# Designing a nanobody against a halobacterial universal stress protein

A tyrosine at the end of a β-strand marks this site on a universal stress protein from Halobacteria. Nearby lie a glycine, two leucines and helices rich in acidic residues.

Target sequence: MQYLVAVDGSESSMDALRYAVEQAAATGAEVTAVSVVVPEQFFTGGDDPPASYAAAADELVAEDVEDAEEEAQEVLDEAAEIGEKTGVEVETGLLYGEPVEVLSEFAADEDYDAIFVGHRGHSERYEGLVGSTAKEIVGRATVPVTVVR

Starting nanobody sequence: ELQLVESGGGLVQAGGSLTVSCAASGRTISSYILGWSRQAPGKERELVAGISFTGSTNYADSVKGRFTISRDNAKNTLYLQMNSLKPEDTAMYYCAAGRLKRGESVGLDTFRYWGQGTQVTVSG

The two are predicted to dock like this:
Amino acid sequence: MQYLVAVDGSESSMDALRYAVEQAAATGAEVTAVSVVVPEQFFTGGDDPPASYAAAADELVAEDVEDAEEEAQEVLDEAAEIGEKTGVEVETGLLYGEPVEVLSEFAADEDYDAIFVGHRGHSERYEGLVGSTAKEIVGRATVPVTVVR
Amino acid sequence: ELQLVESGGGLVQAGGSLTVSCAASGRTISSYILGWSRQAPGKERELVAGISFTGSTNYADSVKGRFTISRDNAKNTLYLQMNSLKPEDTAMYYCAAGRLKRGESVGLDTFRYWGQGTQVTVSG
């Protein structure tokens, strides 16, 4: 059995990892923690573009990718430490693309038995609510999804 | 459930040019690593060109400077422009798609999805 955990550094996502590791200890499953970096081409649905400042937009695109990779790697290093402390090996991976699409497709392609996600992500503001990313993963995935509170 | 279908193969004279294309369906290709491989009779399949989701390209030495890989994410299509064709370029050409974790090298085992191939024959 293989479990896939989406991590983004939020407490919710790290709680999802701890829960998945606890389940894996009981089931004998392997755990993979992934973080998804969003390339600039997926930012087009944001606020009004700074049309007057093209150079600034170019700078943001380059900076966003490199910074996001570094932040994702720090999160993945933390995920690996959780595995070391628990005696469950946690493999880590950094993927690129739209998170919902990538996670659902990767889980299917690599034959994962379940996806674990936090109830809200790094950018979401509300405690106690299921975030839009978690809802979309539940709606899109072809494998069982556990949303951890 | 990503499906890949090549087209555009055919017979061409040495020194000529040909473009092959690969139509993807079932999923968008925007976040995939894409590639073209070829297999000549009696030879192992070899990767000739790869392109990342960011547009970075990589080529086998035997085709570098003559072949150009490109992707059109809006049309869900991959291309290989082949110039200055030689008889040794004669092969079945396959498009491929896969995902690469950061830090891994691109090879044939990177690709999970493959097309059925299109034949390119270079005469002369």
């Amino acid at each position: 059995m293989q479990y896939l955990v989406a991590v983004d550094g939020s407490e919710s996502s790290m709680d999802a990892l701890r829960y998945a590791v606890e389940q894996a200890a009981a089931t004998g499953a392997e755990v993979t923690a992934v973080s998804v970096v969003v390339p600039e081409q997926f930012f087009t649905g944001g606020d009004d573009p700074p049309a007057s400042y093209a150079a600034a937009a170019d700078e943001l695109v380059a900076e966003d990718v490199e910074d996001a990779e570094e932040e994702a790697q720090e999160v993945l290093d933390e995920a690996a430490e959780i595995g070391e402390k628990t005696g469950v090996e946690v493999e880590t991976g950094l993927l690129y693309g739209e998170p919902v699409e990538v996670l659902s497709e990767f889980a299917a392609d690599e034959d994962y038995d379940a996806i674990f996600v936090g109830h809200r992500g790094h950018s979401e503001r509300y405690e106690g609510l299921v975030g839009s990313t978690a809802k979309e993963i539940v709606g899109r995935a072809t494998v069982p999804v556990t949303v951890v509170r | 459930e990503l499906q890949l279908v090549e087209s555009g193969g055919g017979l061409v004279q040495a020194g000529g040019s040909l473009t092959v294309s690969c139509a993807a369906s079932g999923r968008t290709i925007s976040s995939y690593i894409l590639g073209w491989s070829r297999q000549a009779p009696g030879k192992e399949r070899e990767l000739v060109a790869g392109i990342s989701f960011t547009g970075s390209t990589n080529y086998a030495d035997s085709v570098k400077g003559r072949f150009t890989i490109s992707r059109d994410n809006a049309k869900n299509t991959l291309y290989l422009q082949m110039n200055s064709l030689k008889p040794e370029d004669t092969a079945m050409y396959y498009c491929a798609a896969g995902r690469l974790k950061r830090g891994e090298s691109v090879g044939l085992d990177t690709f999970r999805y493959w097309g059925q191939g299109t034949q390119v024959t270079v005469s002369g």

Numbering is sequential along each chain, not by an antibody scheme. All mutations are in the nanobody's binding loops, CDR1 to CDR3. Every structure and outcome here is computed, and none comes from measurement. The starting design is the first running best.

1. The design puts lysine in place of Arg102, a CDR3 residue that rests against target Glu69 and Leu94. In silico it ties with the running best and is set aside. In a shifted pose, lysine forms a salt bridge with target Glu69 and a backbone hydrogen bond with Leu94, so either positive side chain seems acceptable.

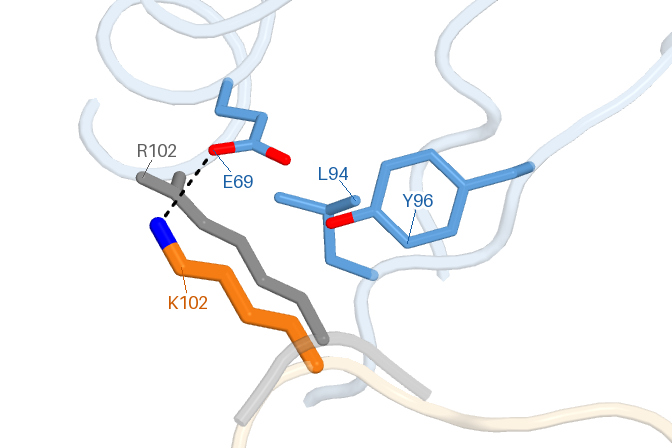
Lysine (orange) in place of Arg102 (gray, overlaid on the new pose), with target Glu69, Leu94 and Tyr96 (blue). Only one of the repeated predictions is pictured each time, with dashes for its possible hydrogen bonds; some don't hold up in repeat predictions, and the text doesn't count them.

2. Phenylalanine goes in place of CDR3's Tyr113, which touches and hydrogen-bonds to target Asp109. Predicted performance is about level, and tyrosine stays. The new ring keeps the contact without the hydrogen bond, suggesting that the hydroxyl adds little.

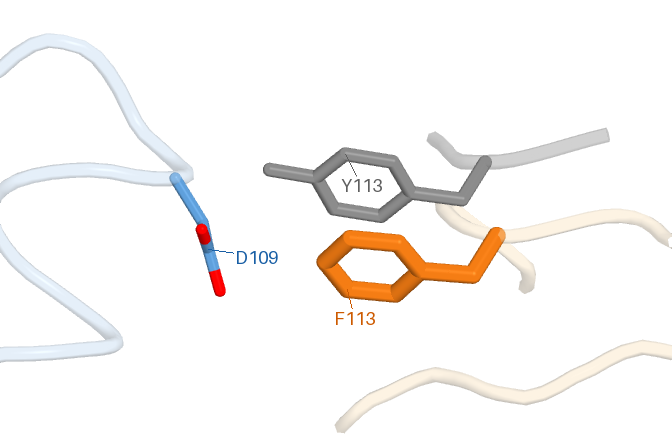
Phenylalanine in place of Tyr113, beside target Asp109.

3. Next comes tryptophan in place of Lys101, which lies in CDR3 against target Gly93. This design outperforms the running best by a wide margin in silico and replaces it. Tryptophan spreads across target Thr32, Glu91, Gly93, Leu95 and Phe106, while its backbone hydrogen-bonds to that of Leu94. Binder Arg102 leaves target Leu94 and pairs with Glu91. Glycine has no side chain, so it probably leaves room for a large ring to cover the neighboring hydrophobic surface.

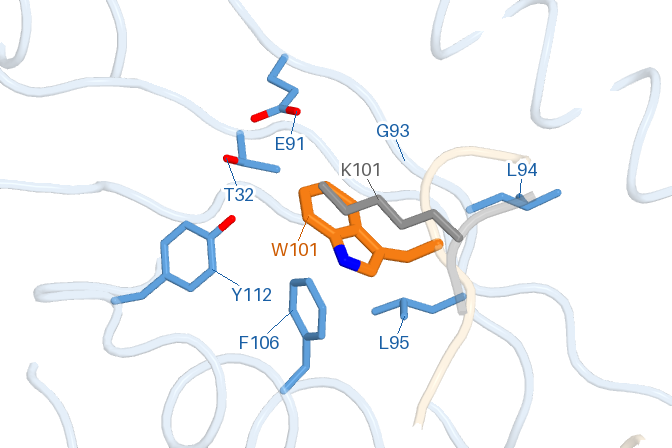
Tryptophan in place of Lys101, among target Thr32, Glu91, Gly93, Leu94, Leu95 and Phe106.

4. This design has serine in place of CDR2's Thr54, which grazes target Gln41, and lysine in place of CDR3's Arg112, which touches target Asp109 and hydrogen-bonds to its backbone. It roughly matches the running best in silico, and neither mutation is kept. Serine still grazes target Gln41, while lysine only brushes Asp109 and Glu110. The lost hydrogen bond appears dispensable here.

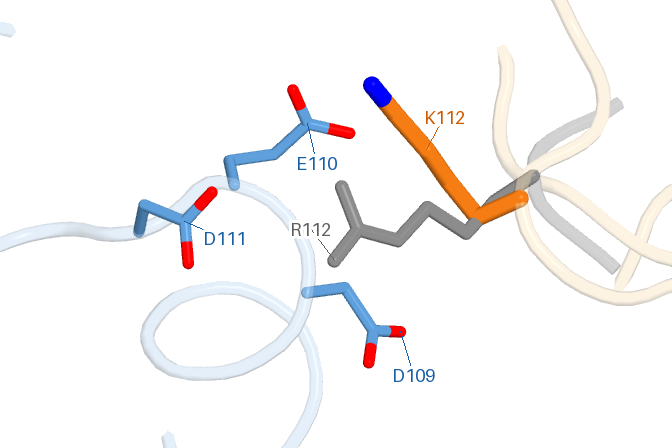
Lysine in place of Arg112, near target Asp109, Glu110 and Asp111.

5. Serine stands in place of Arg27 in CDR1, and glutamine in place of Arg99 in CDR3. The arginines form salt bridges with target Asp109 and Glu105, respectively. The design badly underperforms in silico and is dropped. No reliable pose emerges, so new contacts cannot be assigned, but losing positive charge opposite an acidic helix is a plausible cause.

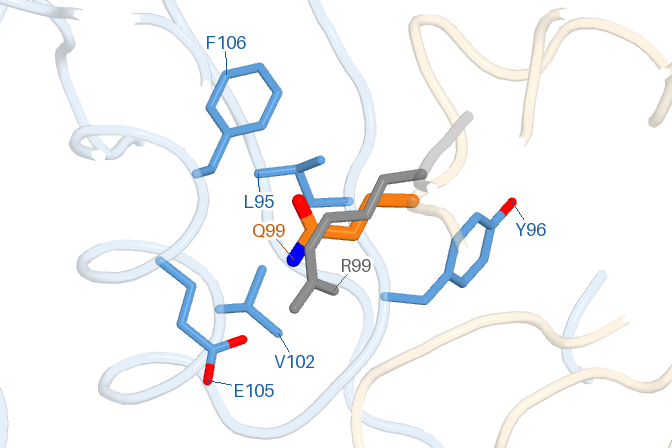
Glutamine in place of Arg99, with target Val102, Glu105 and Phe106.

6. The mutations are asparagine in place of Ser52 and glutamine in place of Phe53 in CDR2, with arginine in place of Gly103 in CDR3. Of the old residues, only Phe53 has steady contacts, with target Pro39 and Tyr96. The combination outperforms in silico and becomes the running best. Gln53 lies against target Tyr96, Arg103 reaches target Gln73, and Asn52 has no steady partner. As the pose shifts, binder Leu100 meets target Gly93 and binder Arg27 gains a salt bridge with target Glu105, although CDR1 loses hydrogen bonds. The benefit may come from this reseating.

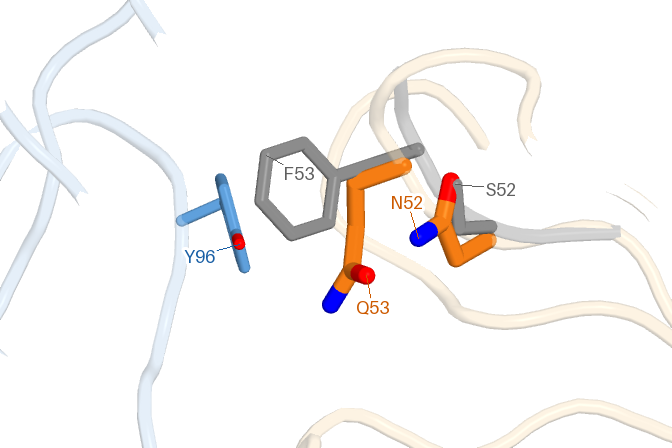
Glutamine in place of Phe53 and asparagine in place of Ser52, with target Tyr96 and the old binder overlaid.

7. Tyrosine goes in place of Arg99, and glutamine in place of Arg102. Arg99 touches target Val102 and Phe106 and pairs with Glu105, while Arg102 pairs with target Glu91. In silico the result underperforms heavily, so the running best stands. Tyrosine hydrogen-bonds to target Asp109 and glutamine to the backbone of target Thr92, but the salt bridges vanish. The pose also shifts, drawing binder Leu100 off target Gly93, Leu95 and Phe106. These losses probably outweigh the new bonds.

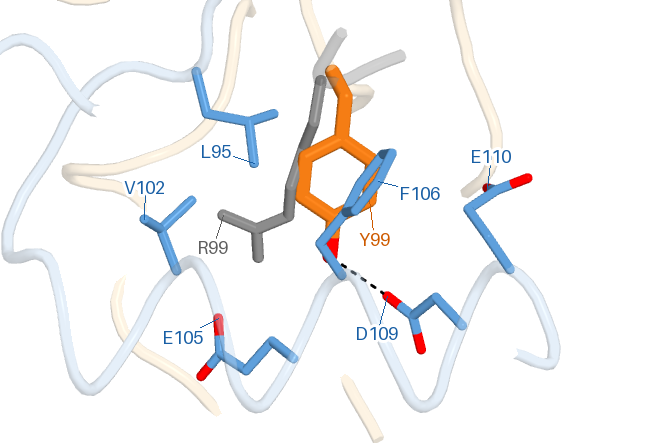
Tyrosine in place of Arg99, with target Leu95, Glu105, Phe106 and Asp109.

8. Phenylalanine returns in place of Gln53, which rests on target Tyr96. The reversion underperforms in silico, and glutamine stays. Phenylalanine touches the same tyrosine, but the pose shifts, restoring CDR1 hydrogen bonds while binder Leu100 loses target Gly93 and Leu95. This isolates a contribution from Gln53, which may act by letting CDR3 settle onto the strand.

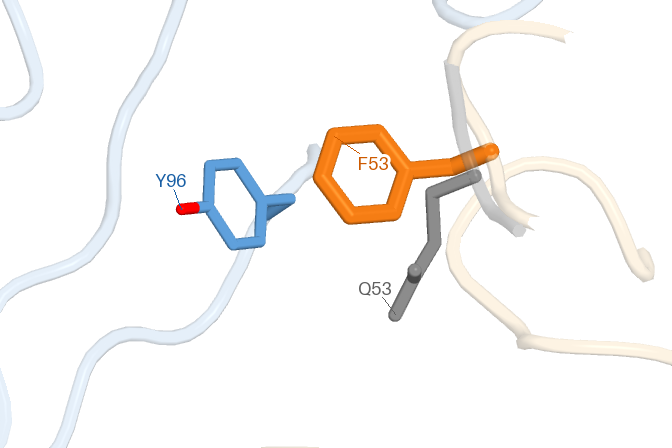
Phenylalanine in place of Gln53, with target Tyr96 and the old binder overlaid.

9. The design carries aspartate in place of Arg99, the partner of target Glu105, and asparagine in place of Arg103, which touches target Gln73. It greatly underperforms in silico and is discarded. Aspartate still touches target Phe106 but sits near the negative Asp109 and Glu110, while asparagine scarcely reaches Gln73. Trading attraction for repulsion is the likely cost, though the mutations are not tested separately.

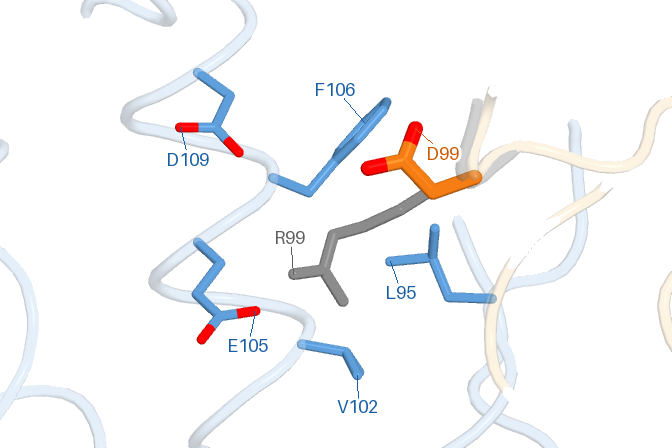
Aspartate in place of Arg99, with target Glu105, Phe106 and Asp109.

10. Glycine goes in place of CDR1's Ser30, which brushes target Phe42. The computed outcome is essentially unchanged, and serine is retained. Glycine makes no steady contact, so this position seems peripheral.

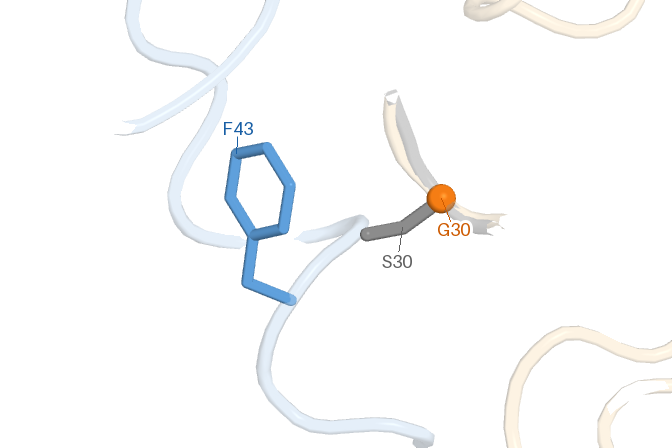
Glycine in place of Ser30, with target Phe43 and the old binder overlaid.

11. Leucine stands in place of Arg99, which meets target Val102, Glu105 and Phe106, and tyrosine in place of Trp101, which now lies against target Leu94 and bonds to its backbone. The pair outperforms the running best in silico and is carried forward. Leucine rests against target Glu105 and Phe106, while tyrosine keeps the backbone bond and touches target Tyr96. Binder Ser31 gains a hydrogen bond to the backbone of target Tyr96, and binder Arg103 a salt bridge with target Glu70. Position 99 thus need not be positive. A compact hydrophobic side chain may suit it, but neither mutation can take sole credit.

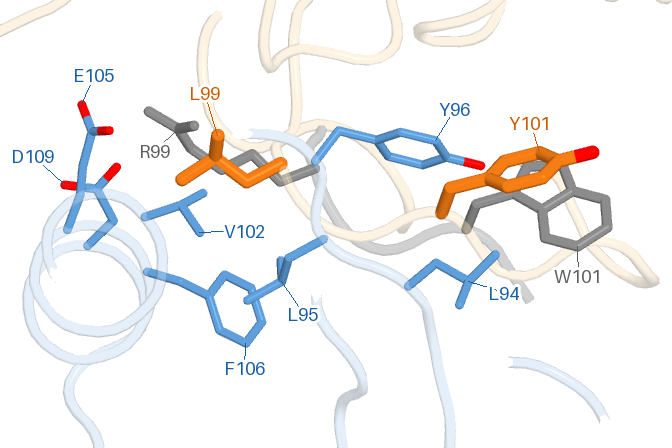
Leucine in place of Arg99 and tyrosine in place of Trp101, with target Leu94, Tyr96, Glu105 and Phe106.

12. This design has glycine in place of Asn52, serine in place of Arg102 and alanine in place of Arg112. The old residues, respectively, skim target Glu69 and Tyr96, pair with Glu91, and hydrogen-bond to the Asp109 backbone. It underperforms by a large margin in silico and is not kept. In a different pose, serine makes a backbone bond with target Leu94, alanine touches target Asp109, and glycine has no steady contact. Removing arginines may weaken the predicted attraction to this acidic surface.

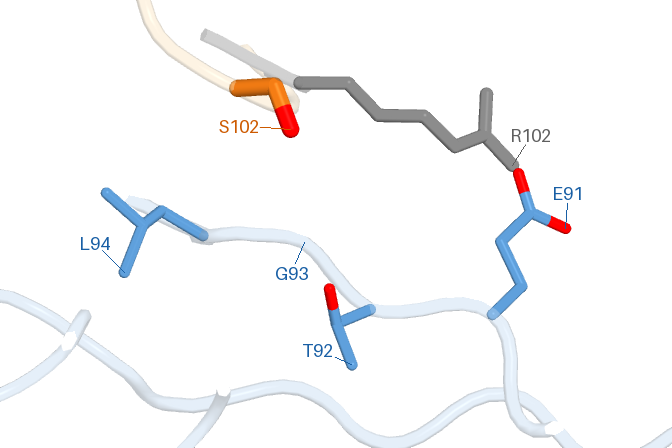
Serine in place of Arg102, with target Glu91, Thr92, Gly93 and Leu94.

13. The mutations are lysine in place of Arg27, glutamine in place of Ser31 and threonine in place of Leu100. In that order, the old residues pair with target Glu105 and Asp109, bond to the Tyr96 backbone, and cover Gly93, Leu95 and Phe106. In silico this design underperforms severely, leaving the running best unchanged. Lysine and glutamine still reach the target, but threonine has no steady contact, and the shifted pose breaks binder Tyr101's backbone bond with target Leu94. Smaller, polar threonine probably cannot fill leucine's role, and the lost salt bridges may add to the cost.

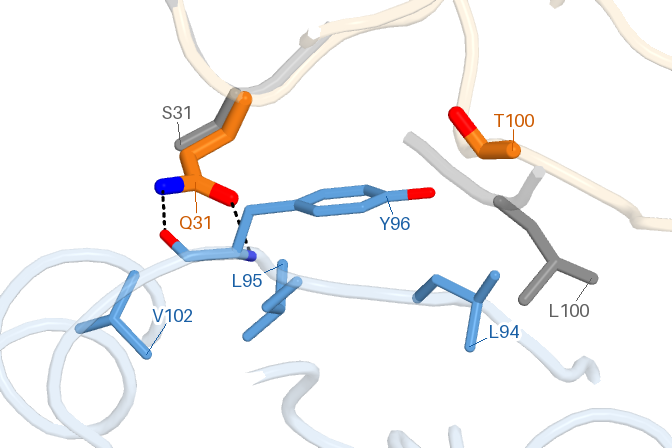
Glutamine in place of Ser31 and threonine in place of Leu100, with target Leu94, Leu95, Tyr96 and Val102 and the old binder overlaid.

14. Histidine goes in place of Leu99, phenylalanine in place of Leu100 and histidine in place of Arg112. Both leucines touch target Phe106, and the arginine bonds to the backbone of target Asp109. The design strongly underperforms in silico and is dropped. Both histidines contact the target, and phenylalanine extends to target Thr32 and Val34. However, binder Ser31 and Tyr101 lose their contacts with target Tyr96, and binder Arg103 its salt bridge with target Glu70. Added bulk may gain local contact at the expense of fit elsewhere.

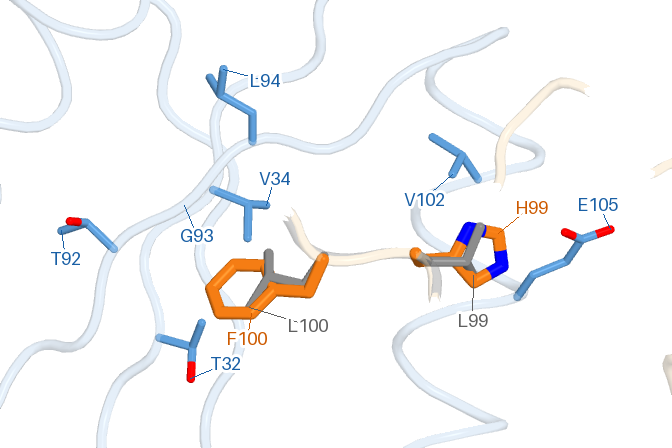
Phenylalanine in place of Leu100 and histidine in place of Leu99, with target Thr32, Val34, Gly93, Val102 and Glu105.

15. The design puts tyrosine in place of both Arg27 and Leu99, and methionine in place of Tyr101. The first two old residues meet the target's acidic helix at Glu105, and the third engages target Leu94 and Tyr96. It underperforms sharply in silico and is set aside. The pose is too uncertain for contacts to explain the result.

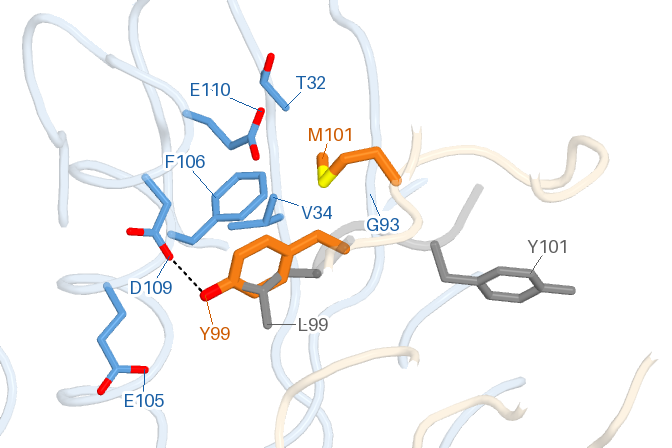
Tyrosine in place of Leu99 and methionine in place of Tyr101, with target Gly93, Glu105, Phe106 and Asp109.

The overall best is design 11, which far outperforms the start in silico and has a confidently predicted interface. It differs from the start by Asn52, Gln53, Leu99, Tyr101 and Arg103.

Final sequence: ELQLVESGGGLVQAGGSLTVSCAASGRTISSYILGWSRQAPGKERELVAGINQTGSTNYADSVKGRFTISRDNAKNTLYLQMNSLKPEDTAMYYCAAGLLYRRESVGLDTFRYWGQGTQVTVSG

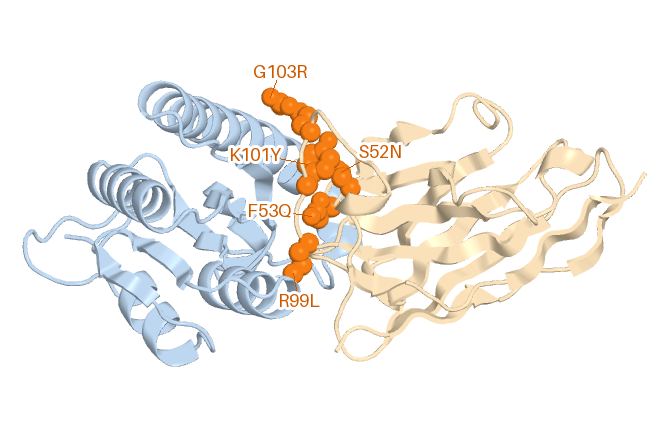
The final complex, with the target pale blue, the binder pale orange and side chains that differ from the start as orange spheres.

The predictions favor a binder whose CDR3 lies along the target strand. An aromatic residue at 101 pairs its backbone with target Leu94, while leucines at 99 and 100 together cover target Gly93, Leu95 and Phe106. At binder position 53, glutamine is preferred to phenylalanine beside target Tyr96. Around this core, arginines at 27, 102 and 103 complement the target's acids. The predictions disfavor stripping away several arginines, placing an acid or a ring at 99, and making 100 polar or bulkier, although each of these warnings rests on designs with several mutations.